Scientist: The target is a CBM6 domain-containing protein from Actinomycetes, possibly just one domain of it: MGIGFYRSPQVPWATGGQGAVRYEAENAAISRGVAESNHARFSGTGFVNYDNAAGSYVQWTVNAAAAGAATLRLRYANGTTTGRPMDIAVNGTTAAAGVAFDGTGAWTTWQTRTLTVNLNAGTNTVRATATTAGGGPNVDYIEIQR

The starting minibinder is: QGYDDLSVAELRQHLRDMEAVMARSVRAARRRRGGRRVTLREAVDPQDIANVRRQRRRLRRAIAAQQ

A model of the two together, with the target as the first chain:
């Protein structure tokens, strides 16, 4: 049994307080994408650049002290003029389909998309999956607030 | 960890799909110019070009690792 083994200093812990907890995309599970830091104004050590394909995703592990609704904020940049919609799934079930991530004017201009999701007590997964051939936007982090 | 568990066949198909997207963008840009030739950089965002190039390198490495 590993004592202290599961308190990662790089993963914010939700302590049941009123504030938001931030989960960086570059520390999450990434499928068909890469962590990069070549555009300014990201948080932490980088962001995820999705490959230009449907099905590319980032998946965070999110801890909740109790079951219930939470506000999810996703920070993104899209330097193109073409939308890059994504499905947001919680624990493998789609919570919001076709969420818009339209152009932000530059890869250095970050915007936030806000959703309400329902979490279980304990460990949850949150997955943002690109739904069109252009892939996803660059994704910096999510925040969970209750 | 990105691509760690994709087979060579999966990487090859992924690259073909990404290249097809890029080719569609070039064709659309050419139509907007009345059929005149366009460069890749005129038609496709530099980040997306770099994504395809990165994927080509990953496929080459995966093929080499089989040998």
């Amino acid at each position: 049994m590993g004592i202290g083994f599961y308190r990662s200093p790089q993963v914010p812990w939700a302590t049941g307080g009123q504030g938001a907890v931030r989960y960086e995309a570059e520390n999450a599970a990434i499928s068909r994408g890469v962590a990069e830091s070549n555009h300014a104004r990201f948080s932490g050590t980088g962001f995820v650049n999705y490959d230009n394909a449907a099905g590319s995703y980032v998946q965070w592990t999110v801890n909740a002290a109790a079951a219930g609704a939470a506000t999810l904020r996703l920070r993104y940049a899209n330097g193109t003029t073409t939308g890059r919609p994504m499905d947001i799934a919680v624990n493998g079930t789609t919570a919001a389909a076709g969420v818009a991530f339209d152009g932000t004017g530059a890869w250095t201009t970050w915007q936030t998309r806000t959703l309400t999701v329902n979490l279980n007590a304990g460990t949850n997964t949150v997955r943002a999956t690109a739904t069109t051939a252009g892939g996803g936007p660059n994704v910096d982090y999510i925040e969970i607030q209750r | 960890q990105g691509y760690d568990d994709l087979s060579v066949a999966e990487l090859r198909q992924h690259l073909r799909d990404m290249e097809a997207v890029m080719a569609r963008s070039v064709r659309a840009a050419r139509r907007r110019r009345g059929g005149r030739r366009v460069t890749l950089r005129e038609a496709v965002d530099p980040q997306d070009i770099a994504n395809v190039r990165r994927q080509r390198r990953r496929l080459r490495r995966a093929i080499a690792a089989q040998q």

Colleague: All structures and binding effects here are computed, not measured.

Scientist: The first round is Asp48Asn. In the binder's second helix, Asp48 packs against and hydrogen-bonds to the target's Asn52, and forms a salt bridge with its Arg84. What happens?

Colleague: It ranks far worse, with no reliable placement on the target. Asparagine keeps the size but drops the charge, so the salt bridge probably matters.

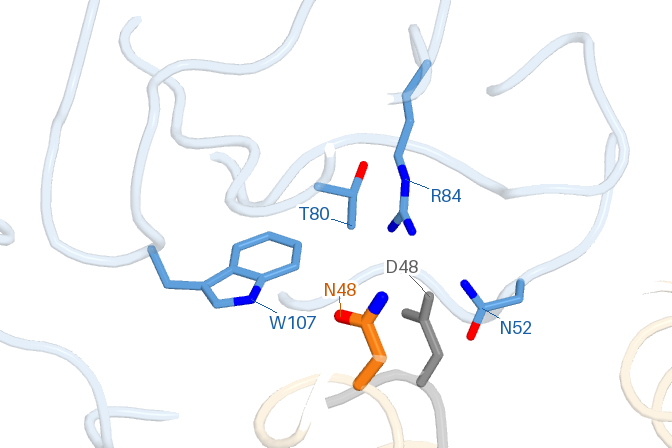
Asp48Asn overlaid on the earlier pose near Asn52 and Arg84, with the old side chain gray, the new one orange and target residues blue. Throughout, dashed lines are the polar contacts of just the one model drawn; the text counts only contacts that most of the models share.

Scientist: And Asp45Glu? The binder's Asp45, in a loop, rests against the target's Thr80 and Trp107 and hydrogen-bonds to that tryptophan.

Colleague: A large predicted loss, and the binding mode becomes uncertain. The charge survives, but the extra methylene may push the carboxylate out of position.

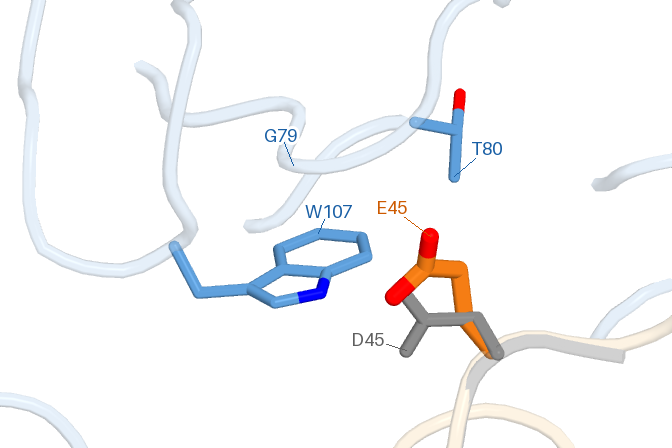
Asp45Glu beside the target's Thr80 and Trp107.

Scientist: What about Asp48Gln, replacing the binder's partner for the target's Asn52 and Arg84?

Colleague: It underperforms badly in silico, leaving no dependable pose. A longer amide can still hydrogen-bond, but apparently cannot stand in for the charge.

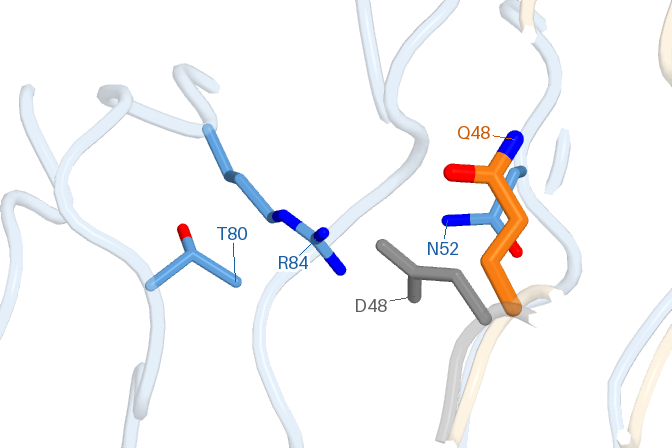
Asp48Gln overlaid on the earlier pose near the target's Asn52 and Arg84.

Scientist: Does Asp48Ser behave differently at those same contacts?

Colleague: It too is a far poorer predicted binder, with no convincing placement. Serine is short and neutral, so it probably cannot hold Arg84.

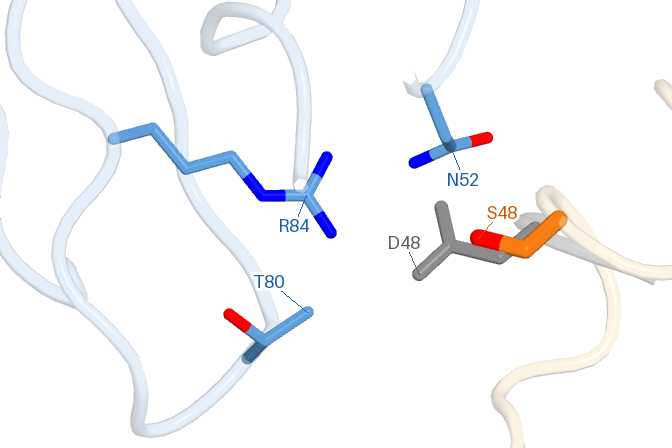
Asp48Ser overlaid on the earlier pose near the target's Asn52 and Arg84.

Scientist: In the binder's first helix, Met18 lies against the target's Asp51. How does Met18Lys fare?

Colleague: It ranks about the same, so methionine stays. Lysine hydrogen-bonds to the backbone of the target's Asn52. Elsewhere, new contacts include the binder's Gly2 with the target's Arg32, while the binder's His14 loses its packing on Arg32 and its hydrogen bond to Asp51. The gains and losses may cancel.

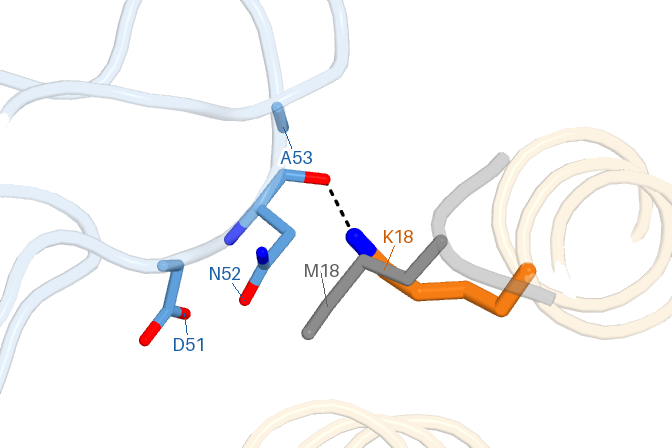
Met18Lys near the target's Asp51, Asn52 and Ala53.

Scientist: Then Asp48Trp, again at the aspartate that meets the target's Asn52 and Arg84?

Colleague: The predicted loss is large, and no pose can be trusted. Tryptophan adds bulk, but small replacements fare badly too, so the missing carboxylate is the likeliest common cause.

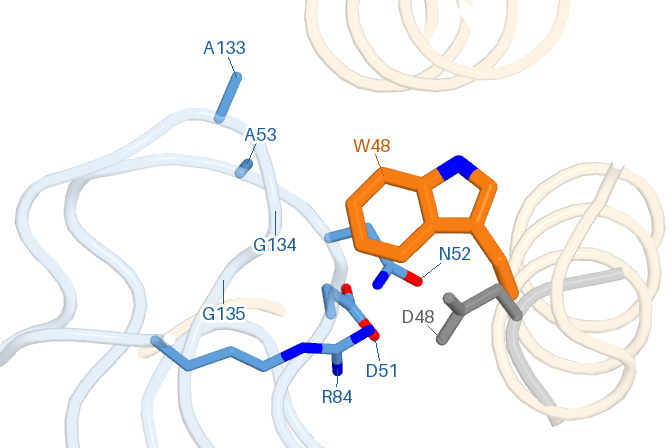
Asp48Trp overlaid on the earlier pose near the target's Asp51, Asn52 and Arg84.

Scientist: The binder's Tyr3, in the N-terminal loop, leans on the target's Arg32 and hydrogen-bonds to its Asp51. What does Tyr3Gln do?

Colleague: The ranking is essentially unchanged, and tyrosine is kept. Glutamine only grazes the target's Ile30, which suggests those tyrosine contacts are dispensable.

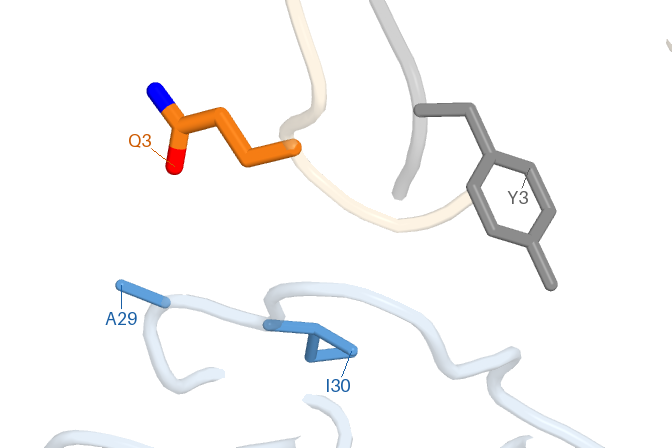
Tyr3Gln near the target's Ala29 and Ile30, with the old binder overlaid on the new pose.

Scientist: Next door, the binder's Gly2 skims the target from Ile30 to Gly33. How about Gly2Val?

Colleague: It outperforms the start in silico and becomes the best design so far. Valine itself only brushes Ile30, but the binder's Tyr3 leaves Arg32 and Asp51 to pack against Ile30. Replacing a flexible glycine with a branched residue may steady the loop in that arrangement.

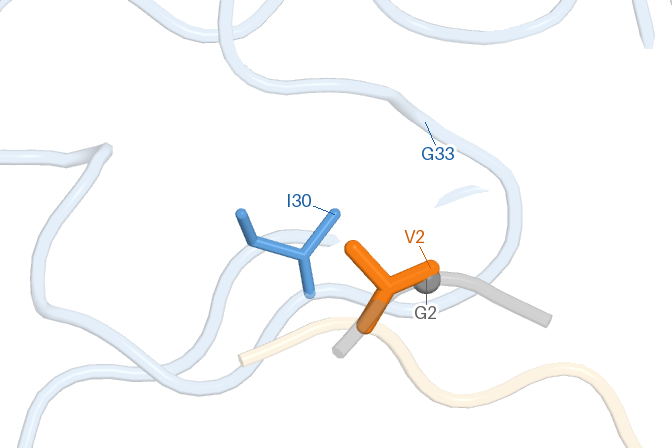
Gly2Val near the target's Ile30 and Gly33.

Scientist: With Val2 in place, what of Leu15Ile? Leu15, in the binder's first helix, makes no lasting contact with the target.

Colleague: It comes out level with the best design so far and is not adopted. Isoleucine stays off the target too, and although Tyr3 loses its packing on Ile30, that seems to cost little.

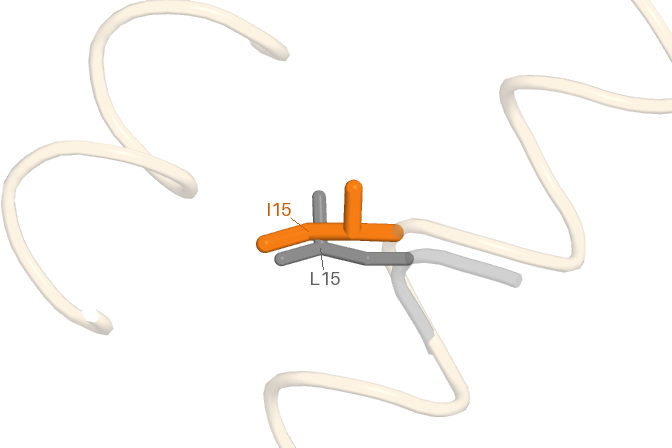
Leu15Ile, with no target residue close enough to draw.

Scientist: Gln55, in the binder's second helix, makes only glancing contact with the target's Asp51. What comes of Gln55His?

Colleague: It ranks far worse. Histidine touches Asp51 just as lightly, so the contacts don't explain the drop. Perhaps its rigid ring is awkward here.

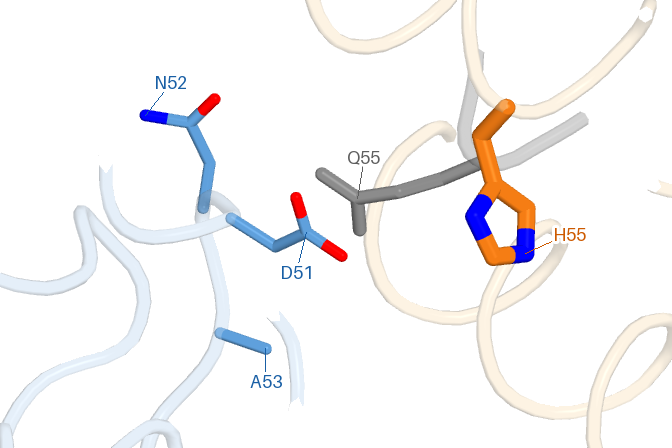
Gln55His near the target's Asp51, Asn52 and Ala53.

Scientist: And Met18Gln? In the best design so far, the binder's Met18 just grazes the target's Asn52.

Colleague: That is a poorer predicted binder. Yet glutamine packs against Asn52 and hydrogen-bonds to it and to the backbone of the target's Ala133, while Tyr3 slips off Ile30. The new bonds may not repay the cost of taking the amide out of water.

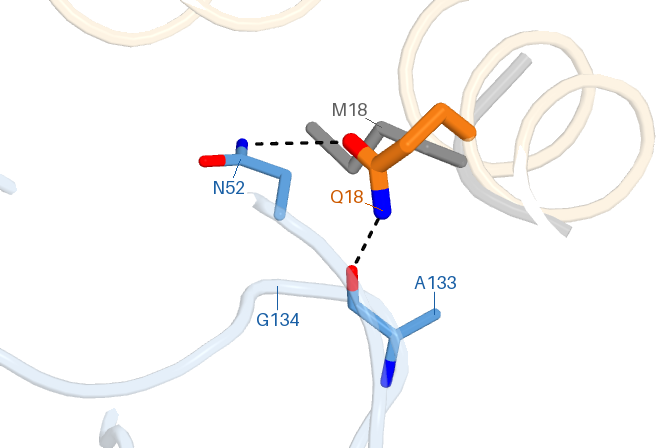
Met18Gln near the target's Asn52, Ala133 and Gly134.

Scientist: Further along that helix, the binder's Val21 sits against the target's Ala133. What does Val21Pro give?

Colleague: A predicted loss. Proline hardly reaches Ala133, and the pose shifts: the binder's Val2 and Tyr3 settle on Arg32, with Tyr3 trading Ile30 for its old hydrogen bond to Asp51. Proline lacks a backbone NH and probably distorts the helix.

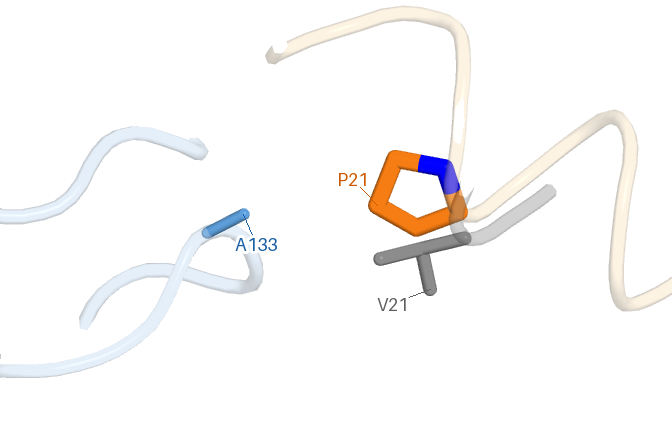
Val21Pro beside the target's Ala133.

Scientist: Arg54, in the binder's second helix, lies on the target's Val34 and forms a salt bridge with its Asp51. How does Arg54Ile do?

Colleague: It underperforms by a wide margin in silico, with no credible pose. Isoleucine could suit a valine neighbour, but it lacks the reach and positive charge that Asp51 appears to need.

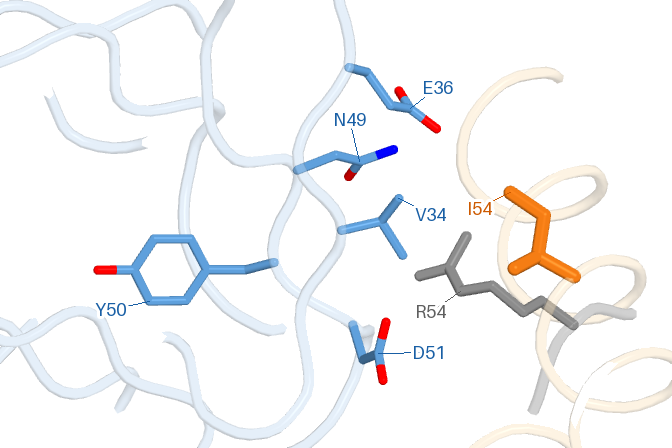
Arg54Ile near the target's Val34, Glu36 and Asp51.

Scientist: At the binder's tip, Gln1 lightly touches the target's Glu26, Ala28 and Ile30. What about Gln1Met?

Colleague: It ranks worse. Methionine finds no steady contact, the pose moves, and Tyr3 returns from Ile30 to Arg32 and Asp51. A polar residue may help keep the tip along this partly polar surface.

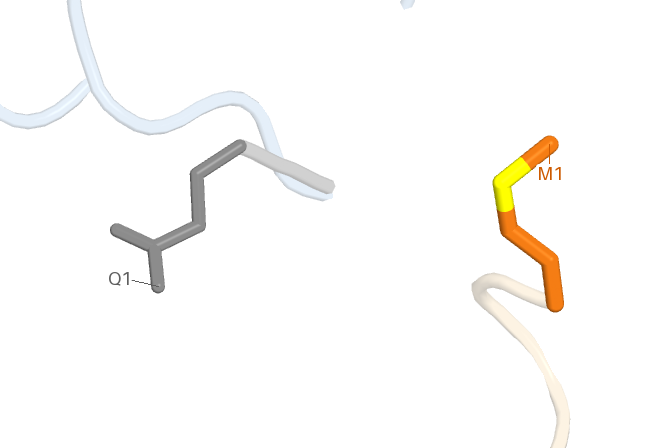
Gln1Met, with the old binder overlaid on the new pose and no target residue close enough to draw.

Scientist: Now Asp45Asn, where the binder's aspartate meets the target's Thr80 and Trp107?

Colleague: It is a much poorer predicted binder, and its placement is unresolved. Glutamate keeps the charge and asparagine the size, yet neither suffices, so this site seems to need both.

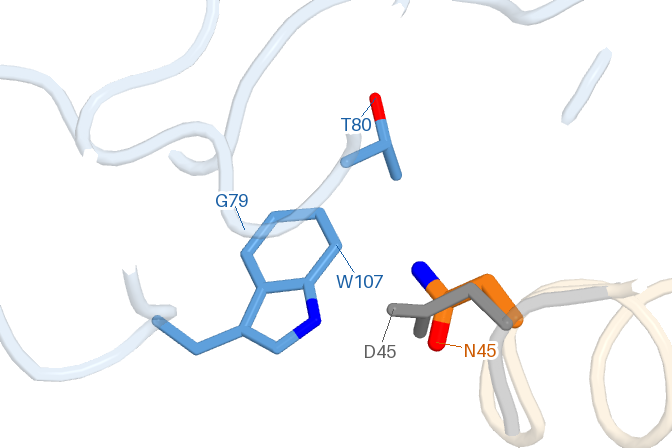
Asp45Asn overlaid on the earlier pose near the target's Thr80 and Trp107.

Scientist: What does Gln55Val do, given that the binder's glutamine only brushes the target's Asp51?

Colleague: It brings a predicted gain and becomes the best design so far. Valine's contact with Asp51 is equally faint, so the reason is unclear. Taken with the histidine result, a compact side chain may simply fit better.

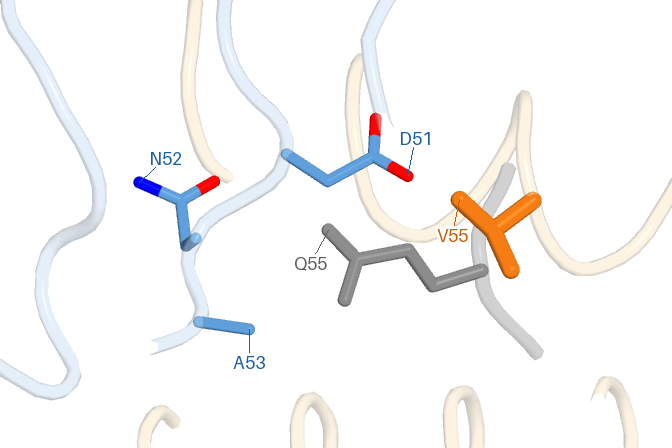
Gln55Val near the target's Asp51, Asn52 and Ala53.

Scientist: The binder's Asn51, in the second helix, hydrogen-bonds to the target's Asn49, Asn52 and Tyr50 backbone. How does Asn51Gln compare?

Colleague: It ranks far worse, without a reliable pose. The amide is the same, but the longer chain probably carries it past its partners.

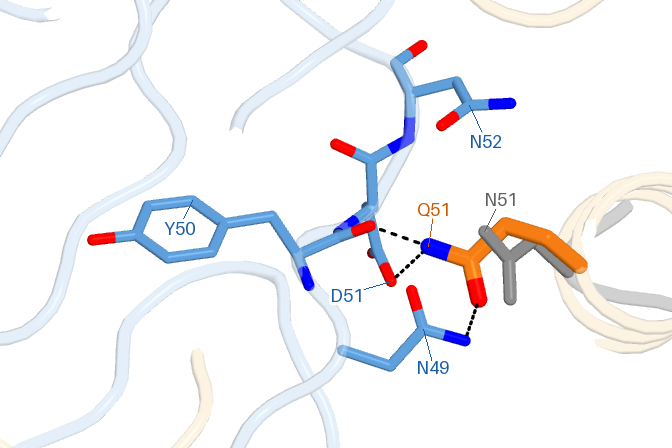
Asn51Gln near the target's Asn49, Tyr50 and Asn52.

Scientist: Which design is best overall?

Colleague: Gly2Val/Gln55Val, which ranks far better than the start and has a confidently predicted interface: QVYDDLSVAELRQHLRDMEAVMARSVRAARRRRGGRRVTLREAVDPQDIANVRRVRRRLRRAIAAQQ

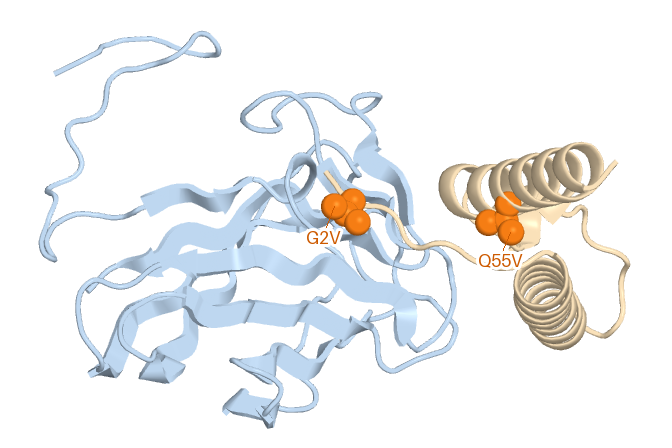
The final complex, with the target pale blue, the binder pale orange and the substituted side chains as orange spheres.

Scientist: So what does this target want from a binder?

Colleague: The predictions favor a precisely fitted polar core. On the binder, that means Asp45 against Thr80 and Trp107, Asp48 paired with Arg84 and Asn52, Asn51 bonding to Asn49, Tyr50 and Asn52, and Arg54 spanning Val34 and Asp51. The binder's Gln47 also bonds to His39, Asn49 and Asn138, and its His14 to Arg32 and Asp51, though neither is varied.

The gains come at the margins, from valine at binder positions 2 and 55. In the final model, the N-terminal loop follows the target from Glu26 to Ala35, with the binder's Val2 and Asp4 bonding backbone to backbone with Ile30. The predictions also favor keeping the binder's Gln1, Met18 and Val21. They argue against neutralizing the core's charges, lengthening Asp45 or Asn51, putting proline at 21 or histidine at 55, and assuming that extra hydrogen bonds make a better design.